# Side-chain requirements of an antibody interface with a TfoX domain protein

## The starting complex

The starting design was an antibody Fv that sat against a TfoX N-terminal domain-containing protein from Planctomycetia, mainly through its heavy-chain CDR-H2 loop. All structures and effects described here came from computational prediction and assessment of the interface, without experimental measurement.

Target sequence: MKGAEMAADRFEQQILDRLSGLGEVTARPLFGGHGLYWRDTIFAIAYGGRLYLKVDEGSKGDYLARGMGPFRPNERQTLKSYYEVPLQVLADPEALLSWAKETIRAGQSSSRPG

Starting design: VH: EVQLQQSGPDLVKPGASVKISCKTSGYTFKSDQMHWVKQSHGKSLEWIGGIDFEFDFASYNQKFKDKATMTVDKSSSTGYMELRSLTSEDSAVYYCTRDDFGKWSLSAFDYWGQGTLVTVSS VL: DIQMTQTTSSLSASLGDRVTITCSASQGIGPAVNWYQQKPDGTVKLLIYYTSNLYSGVPSRFSGSGSGTDYSLTISNLEPEDIATYYCQQYYSVPFTFGGGTKLEIK

Predicted starting complex, target first:
Amino acid sequence: MKGAEMAADRFEQQILDRLSGLGEVTARPLFGGHGLYWRDTIFAIAYGGRLYLKVDEGSKGDYLARGMGPFRPNERQTLKSYYEVPLQVLADPEALLSWAKETIRAGQSSSRPG
Amino acid sequence: EVQLQQSGPDLVKPGASVKISCKTSGYTFKSDQMHWVKQSHGKSLEWIGGIDFEFDFASYNQKFKDKATMTVDKSSSTGYMELRSLTSEDSAVYYCTRDDFGKWSLSAFDYWGQGTLVTVSS
Amino acid sequence: DIQMTQTTSSLSASLGDRVTITCSASQGIGPAVNWYQQKPDGTVKLLIYYTSNLYSGVPSRFSGSGSGTDYSLTISNLEPEDIATYYCQQYYSVPFTFGGGTKLEIK
């Protein structure tokens, strides 16, 4: 794994390691962060020491209820399909994996090519 | 063959804006990125920023965040960079370039446009 | 920002020579270094990626090496078409940055 290139931050590397336990996870660079894919389907963005999971209309509320917001890569853009994972979840390996599995499971029912 | 074809040179007045196009051919957009690079007076290269075609997500060098706006039109396989509030310091050659190394978890600029000369004169 | 320094801005060499161009990073960047060639007409090409990997179609007389903060591009058996300016580039962190370039001339 390209840990040195994927993580300038040791914390991000630990998160990617925990998410690799899903099996069939690949990563690609996103300007100092990484897009995370399960079987070539995007499910997460790791950027700036934070993790954002793909949401849909059914799951977005869980994030909003915990005070989480969408990924803003810069002042002019918001990626409304990706919401920040709460610190309590991020710090708990079992919770983190559970949230990622749910995101992947939900995405399977609605995933589409490009 | 992959090609990046940039719009022609522009002579513009201070305070104006210019929009440079970069049309790609020989490749279908996927998870690759387009980057923009400035070269003043045949000198060093400066990274302006990059835009990811899958996420339509742009990352800007802080030096250029109030100067440049990058966009993409996936239907025409064309990227754009608009430079606003032009001054003589913006006179340079501007390159677009492709990064399709993400599939190997790497980054590199493997194809470059021919460059677009922007000249700002009173 | 990570500064990439090419201390030699201009270099003269003879055909057939072995030439080494160096590049130093202001902090450790691992193998996240690429090398580009810019011809006098402005054409830019990728030569080396990931410190030492030769890009497809690039002559084998080009090679790259280095680690930590110190990297180099070597051209063995210099040929006339190698007249160009050579740039290193880091992609370890944004903003991505280039060295100042080393202009190679044939004497």
């Amino acid at each position: 794994m390209k840990g040195a290139e994927m993580a300038a931050d040791r914390f991000e590397q630990q998160i990617l390691d925990r998410l690799s336990g899903l099996g069939e996870v690949t990563a690609r660079p996103l300007f100092g962060g990484h897009g995370l894919y399960w079987r070539d389907t995007i499910f997460a963005i790791a950027y700036g020491g934070r993790l954002y999971l793909k949401v849909d209309e059914g799951s977005k509320g869980d994030y909003l209820a915990r005070g989480m917001g969408p990924f803003r890569p810069n002042e002019r853009q918001t990626l409304k399909s990706y919401y920040e994972v709460p610190l309590q979840v991020l710090a708990d390996p079992e919770a983190l994996l559970s949230w990622a599995k749910e995101t992947i499971r939900a995405g399977q029912s609605s995933s589409r090519p490009g | 063959e992959v090609q990046l074809q940039q719009s022609g040179p522009d002579l513009v007045k201070p305070g104006a804006s210019v929009k440079i196009s970069c049309k790609t051919s020989g490749y279908t957009f996927k998870s690759d990125q387009m980057h923009w690079v400035k070269q003043s007076h045949g000198k060093s290269l400066e990274w302006i920023g990059g835009i990811d075609f899958e996420f339509d997500f742009a990352s800007y060098n802080q030096k250029f965040k109030d100067k440049a706006t990058m966009t993409v039109d996936k239907s025409s396989s064309t990227g754009y960079m608009e430079l606003r509030s032009l001054t003589s310091e913006d006179s340079a050659v501007y390159y677009c370039t492709r990064d399709d190394f993400g599939k190997w978890s790497l980054s590199a600029f493997d194809y470059w446009g021919q460059g677009t000369l922007v000249t700002v004169s009173s | 920002d990570i500064q990439m320094t090419q201390t030699t801005s201009s270099l003269s060499a003879s055909l057939g020579d072995r030439v080494t161009i160096t590049c130093s990073a202001s902090q450790g960047i691992g193998p996240a270094v690429n090398w580009y060639q810019q011809k006098p007409d402005g054409t830019v090409k990728l030569l080396i990626y990931y410190t030492s990997n030769l890009y497809s179609g690039v002559p084998s007389r080009f090679s790259g090496s280095g680690s930590g903060t110190d990297y180099s591009l070597t051209i063995s058996n210099l040929e006339p078409e190698d007249i160009a300016t050579y740039y290193c580039q880091q992609y370890y962190s944004v903003p991505f940055t280039f060295g100042g370039g080393t202009k190679l001339e044939i004497k």

Binder residues carry H: or L: for the heavy or light chain and are numbered sequentially along each; unprefixed residues belong to the target. Several binder side chains surrounded F31, while H:F55 and H:F57 covered neighbouring hydrophobic surface. H:D52 and H:E54 formed salt bridges with R28. Each round modified the parent sequence, the best design up to that point.

## The loops around F31

Round 1 made H:F57I in CDR-H2, where the phenylalanine had lain against L30, F31, Y47, F71, P73 and L79. The variant was predicted to bind worse. Isoleucine retained only P73 and L79, the pose shifted, and H:D52 and L:V94 lost F31. A short, β-branched side chain probably could not span this patch.

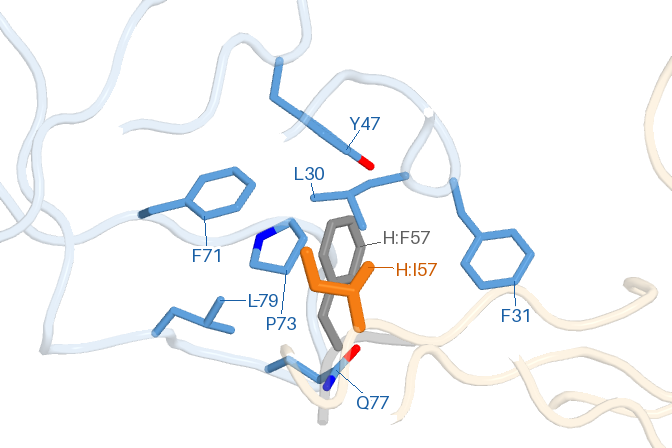
H:F57I is shown with L30, F31, Y47, F71, P73, Q77 and L79, with old side chains gray, new ones orange and target residues blue in all close-ups. Only one of the repeated predictions is pictured each time, with dashes for its possible hydrogen bonds; the discussion ignores those that don't recur across predictions.

Round 2 combined H:I51L, H:F55W and L:V94H. H:I51 had grazed F31, L:V94 had packed against it, and H:F55 had contacted L30, I42, I45, L79 and Y82. Predicted affinity was far lower, and the complex could not be modelled reliably. Crowding or added polarity may have contributed, but no single substitution could be blamed.

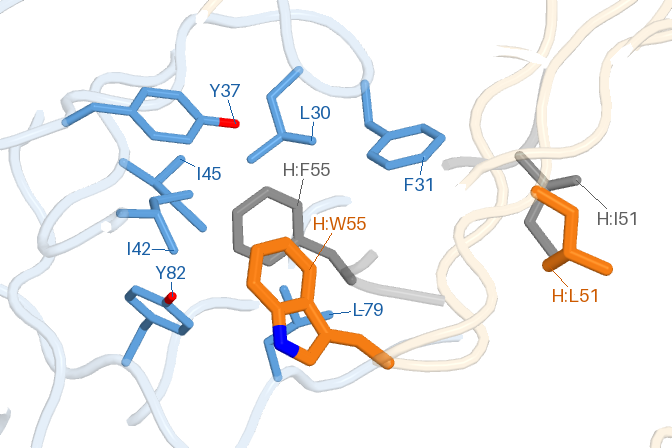
H:F55W and H:I51L are shown with L30, F31, Y37, I42, I45, L79 and Y82.

In round 3, H:Q33W replaced a CDR-H1 glutamine that had hydrogen-bonded to the P29 backbone and rested against F31. This design came out far behind in the prediction, with no dependable placement. The bulky indole plausibly both broke that bond and crowded F31.

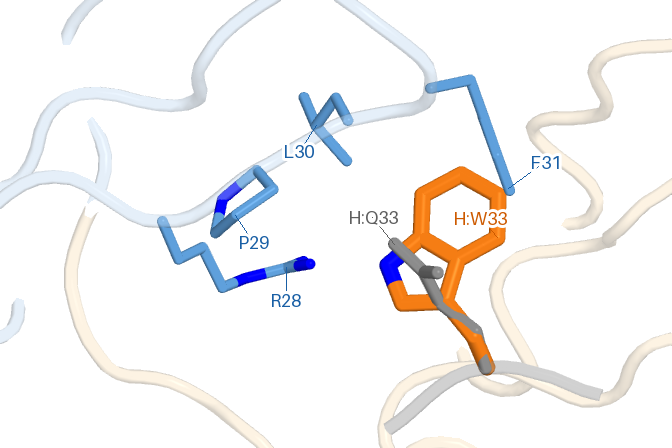
H:Q33W is laid onto the earlier pose beside R28, P29, L30 and F31.

Round 4 introduced H:G50Y at a CDR-H2 position only just in contact with F31. Binding was predicted to be much worse, and the pose was again uncertain. Glycine may have left space that F31 needed.

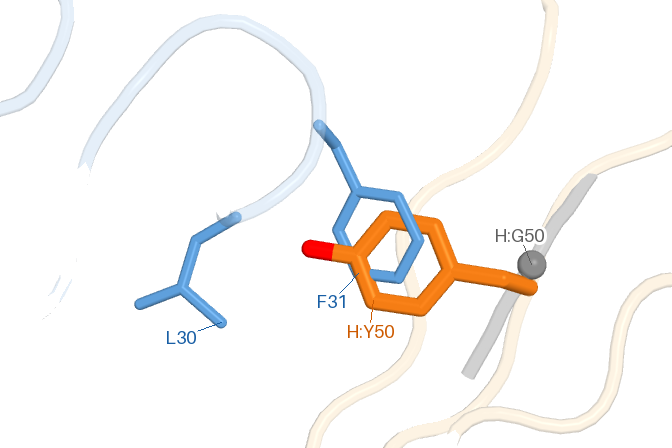
H:G50Y is superimposed on the earlier pose near L30 and F31.

Round 5 joined H:D52F with H:S105G and H:L106V in CDR-H3. The aspartate had paired with R28 and touched L30 and F31, the serine had hydrogen-bonded to the A27 backbone, and the leucine had brushed P29. The variant fell far behind in the prediction and lacked a trustworthy pose. Removing two polar anchors together was a possible cause. The starting design thus remained the parent sequence.

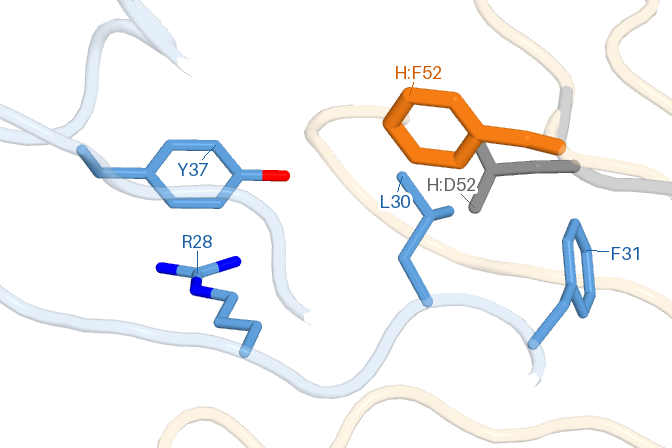
H:D52F is shown with R28, L30, F31 and Y37.

## CDR-L1 and CDR-H2

Round 6 made L:A32E in CDR-L1, where alanine had no lasting contact with the target. Predicted affinity was higher, and the variant became the parent sequence. The longer, acidic side chain formed a salt bridge with R10, the likely source of the gain. H:W104 and H:L106 also met M1, and H:W104 made a backbone hydrogen bond with A4.

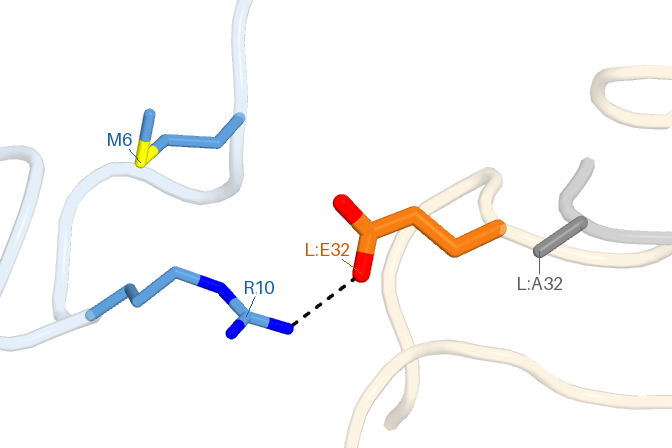
L:A32E is shown with M6 and R10.

In round 7, H:D52E lengthened the acid that paired with R28. The design was predicted to bind worse. Glutamate still touched L30 and F31 but lost the salt bridge, while H:E54 lost both its R28 pairing and its Y37 contacts. Despite new bonds from H:S31 to R28 and H:W104 to A27, the extra methylene apparently disrupted a closely fitted charge network.

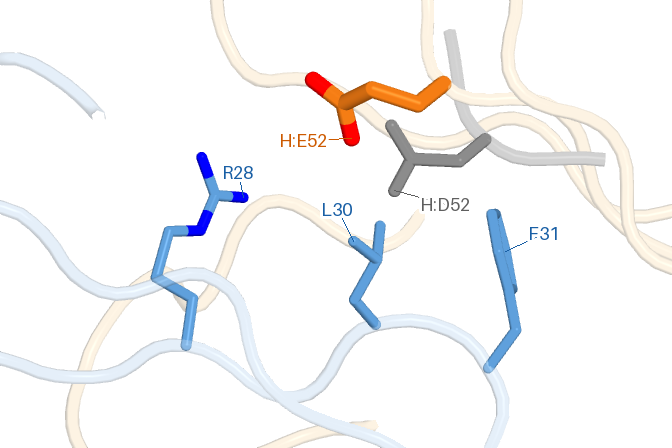
H:D52E is shown with R28, L30 and F31.

Round 8 combined H:D52F, H:F55L and H:A58I. H:D52 had bridged to R28, H:F55 had covered L30, I42, I45 and Y82, and the H:A58 backbone had bonded to N74 and Q77. Predicted affinity was essentially unchanged, and the parent sequence was retained. Both salt bridges to R28 disappeared and leucine no longer reached L30, but isoleucine preserved the backbone bonds. Gains elsewhere, including a salt bridge between H:K65 and E75, may have compensated.

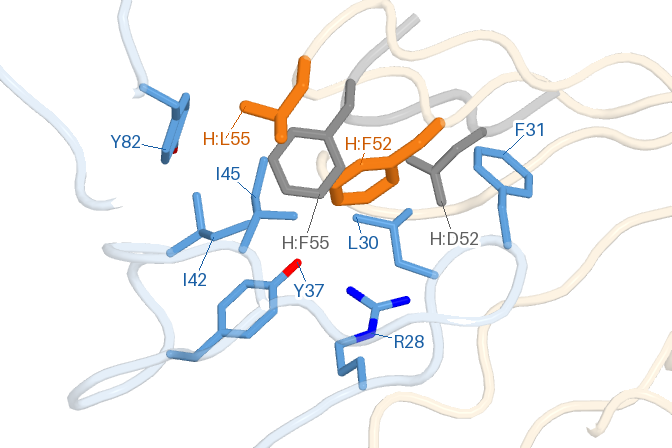
H:F55L and H:D52F are shown with R28, L30, F31, Y37, I42, I45 and Y82.

## CDR-H3 and the other loops

Round 9 made H:S105R, replacing the serine that bonded to the A27 backbone. The variant came out ahead in the prediction and was carried forward. The new residue made a backbone hydrogen bond with H34, although its positive charge lay close to R10. H:W104 left M1 and A4 and settled against the helical residues E12, Q13 and L16. This repacking of the neighbouring tryptophan probably outweighed any repulsion.

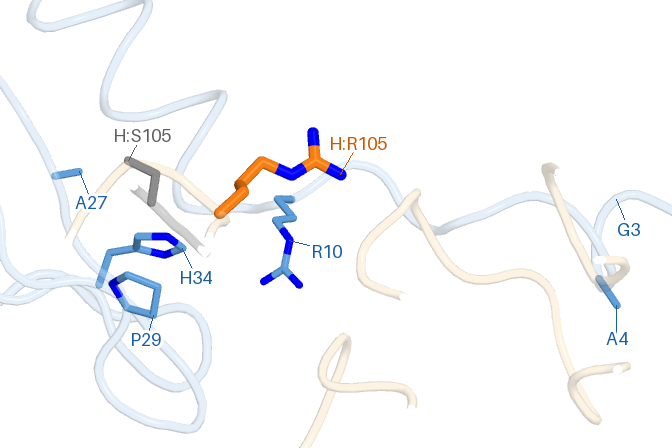
H:S105R is shown with G3, A4, R10, A27, P29 and H34.

Round 10 tested H:D52F alone, again replacing the acidic partner of R28. Predicted affinity was lower. The ring contacted L30 and F31 but could form no salt bridge, and H:E54 again lost R28 and Y37. Together with round 7, this suggested that both the charge and the length of aspartate mattered.

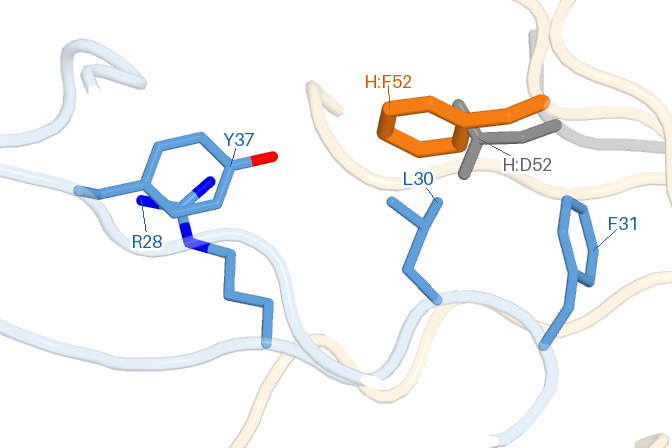
H:D52F is shown beside R28, L30, F31 and Y37.

Round 11 combined H:K30T, H:W104V and H:S107P. The CDR-H1 lysine had no persistent contact, the serine had touched P29, and the tryptophan had engaged E12, Q13, L16, A27 and H34, with a backbone bond to A27. The design was predicted to bind far worse. Threonine remained out of contact and proline kept P29, but valine held nothing steadily and H:R105 lost H34. Loss of the large ring was the likeliest cause, though proline could also have distorted the loop.

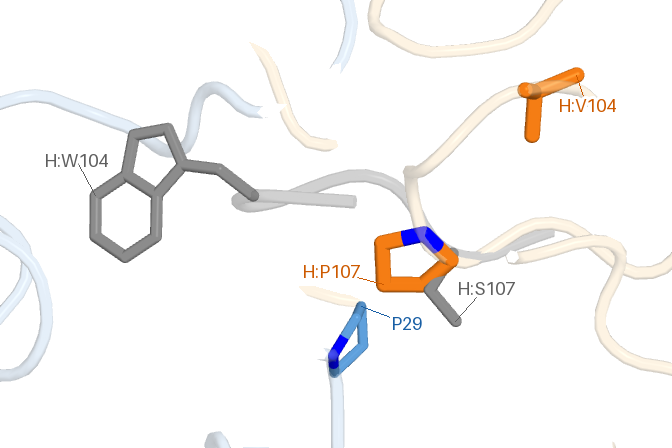
H:W104V and H:S107P are shown near P29, with the old binder laid onto the new pose.

In round 12, H:F101A removed a CDR-H3 ring that had no stable target contact. The variant drew level in the prediction and was not adopted. Alanine only skimmed R28 and P29, suggesting that neither side chain contributed much.

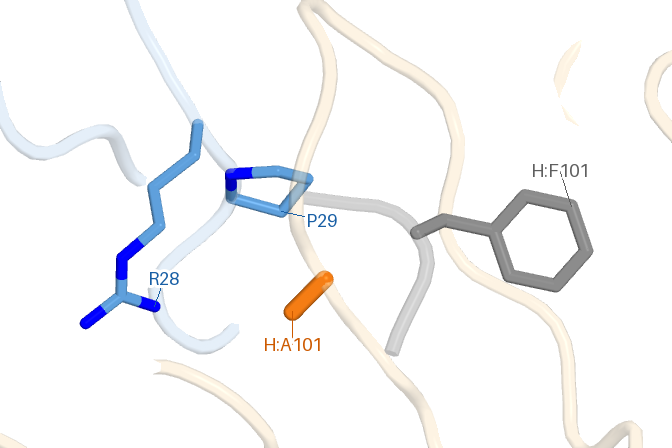
H:F101A is shown with R28 and P29.

Round 13 made L:T51A at a CDR-L2 position clear of the target. Predicted affinity stayed about the same, leaving the parent sequence in place. Alanine likewise made no contact, which probably explained the indifference.

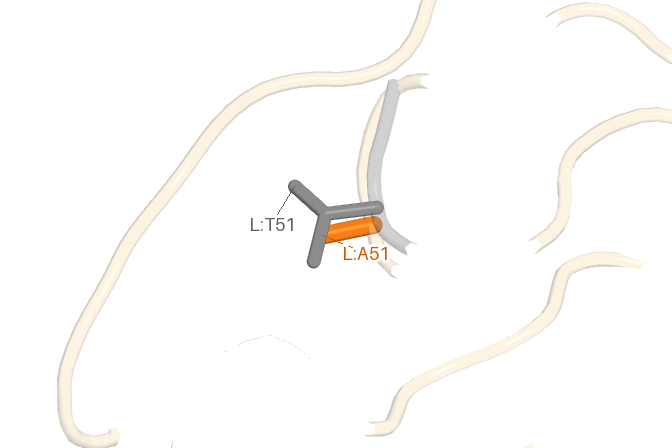
L:T51A is shown with no target residue near enough to draw.

Round 14 combined H:F57M, H:A58L and H:F101A. H:F57 had by then contacted L30, F31, P73 and L79, H:A58 had bonded through its backbone to N74 and Q77, and H:F101 had been unengaged. The design was predicted to bind better and became the parent sequence. Methionine lay against F31, Y47, F71 and P73, perhaps because its flexible, unbranched chain reached where isoleucine had not. Leucine kept the backbone bonds and added packing on Q77, while alanine met P29. Since H:F101A alone had been neutral, the gain probably involved the CDR-H2 pair, whose effects were not separated.

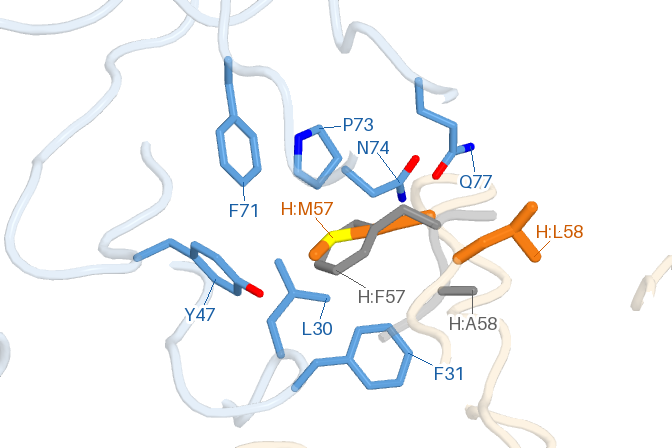
H:F57M and H:A58L are shown with L30, F31, Y47, F71, P73, N74 and Q77.

Round 15 introduced H:D110Q at a CDR-H3 position without steady target contact. It came out behind in the prediction and was discarded. Glutamine also made no contact, but neighbours rearranged: H:R105 gained E12 and Q13, H:W104 exchanged E12 for T26, H:A101 lost P29 and H:S31 lost R28. These mixed changes did not clearly explain the decline.

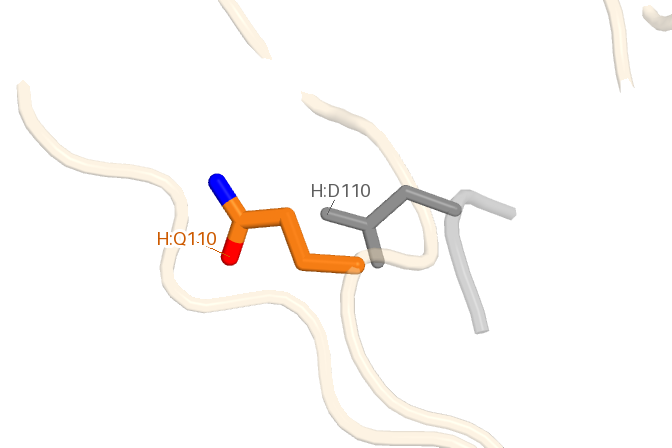
H:D110Q is shown with no target residue within drawing range.

## The interface as a whole

The best design was that of round 14, carrying L:A32E, H:S105R, H:F57M, H:A58L and H:F101A. It was predicted to bind far better than the starting design, through a confidently modelled interface.

Final design: VH: EVQLQQSGPDLVKPGASVKISCKTSGYTFKSDQMHWVKQSHGKSLEWIGGIDFEFDMLSYNQKFKDKATMTVDKSSSTGYMELRSLTSEDSAVYYCTRDDAGKWRLSAFDYWGQGTLVTVSS VL: DIQMTQTTSSLSASLGDRVTITCSASQGIGPEVNWYQQKPDGTVKLLIYYTSNLYSGVPSRFSGSGSGTDYSLTISNLEPEDIATYYCQQYYSVPFTFGGGTKLEIK

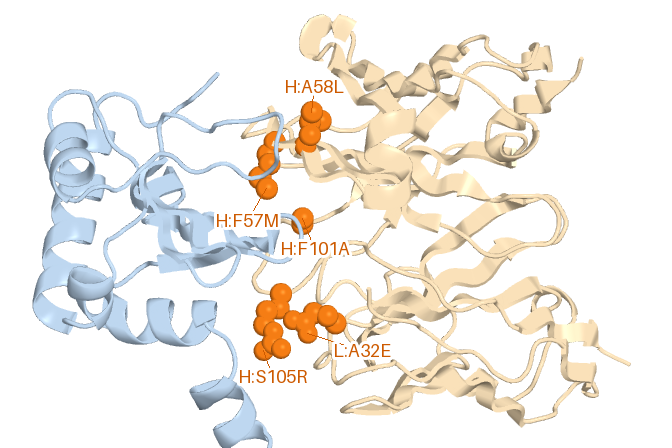
The final complex is shown with the target pale blue, the binder pale orange and side chains differing from the start as orange spheres.

The predictions favoured acids facing the target's arginines: H:D52 and H:E54 at R28, and L:E32 at R10. They favoured a close fit around F31, with H:Q33 bonded to the P29 backbone and glycine at H:50. Hydrophobic side chains suited H:55, facing I42, I45 and Y82, and H:57, which appeared to need the reach of phenylalanine or methionine. Beside it, H:L58 combined backbone bonds with packing on Q77. In CDR-H3, the preferred arrangement placed H:W104 against E12, Q13 and L16, with arginine at H:105.

The predictions argued against bulky rings at H:33 or H:50, isoleucine at H:57, replacing H:D52 on its own and, less certainly, shrinking H:W104. They also favoured retaining H:D110, even though it made no steady contact with the target.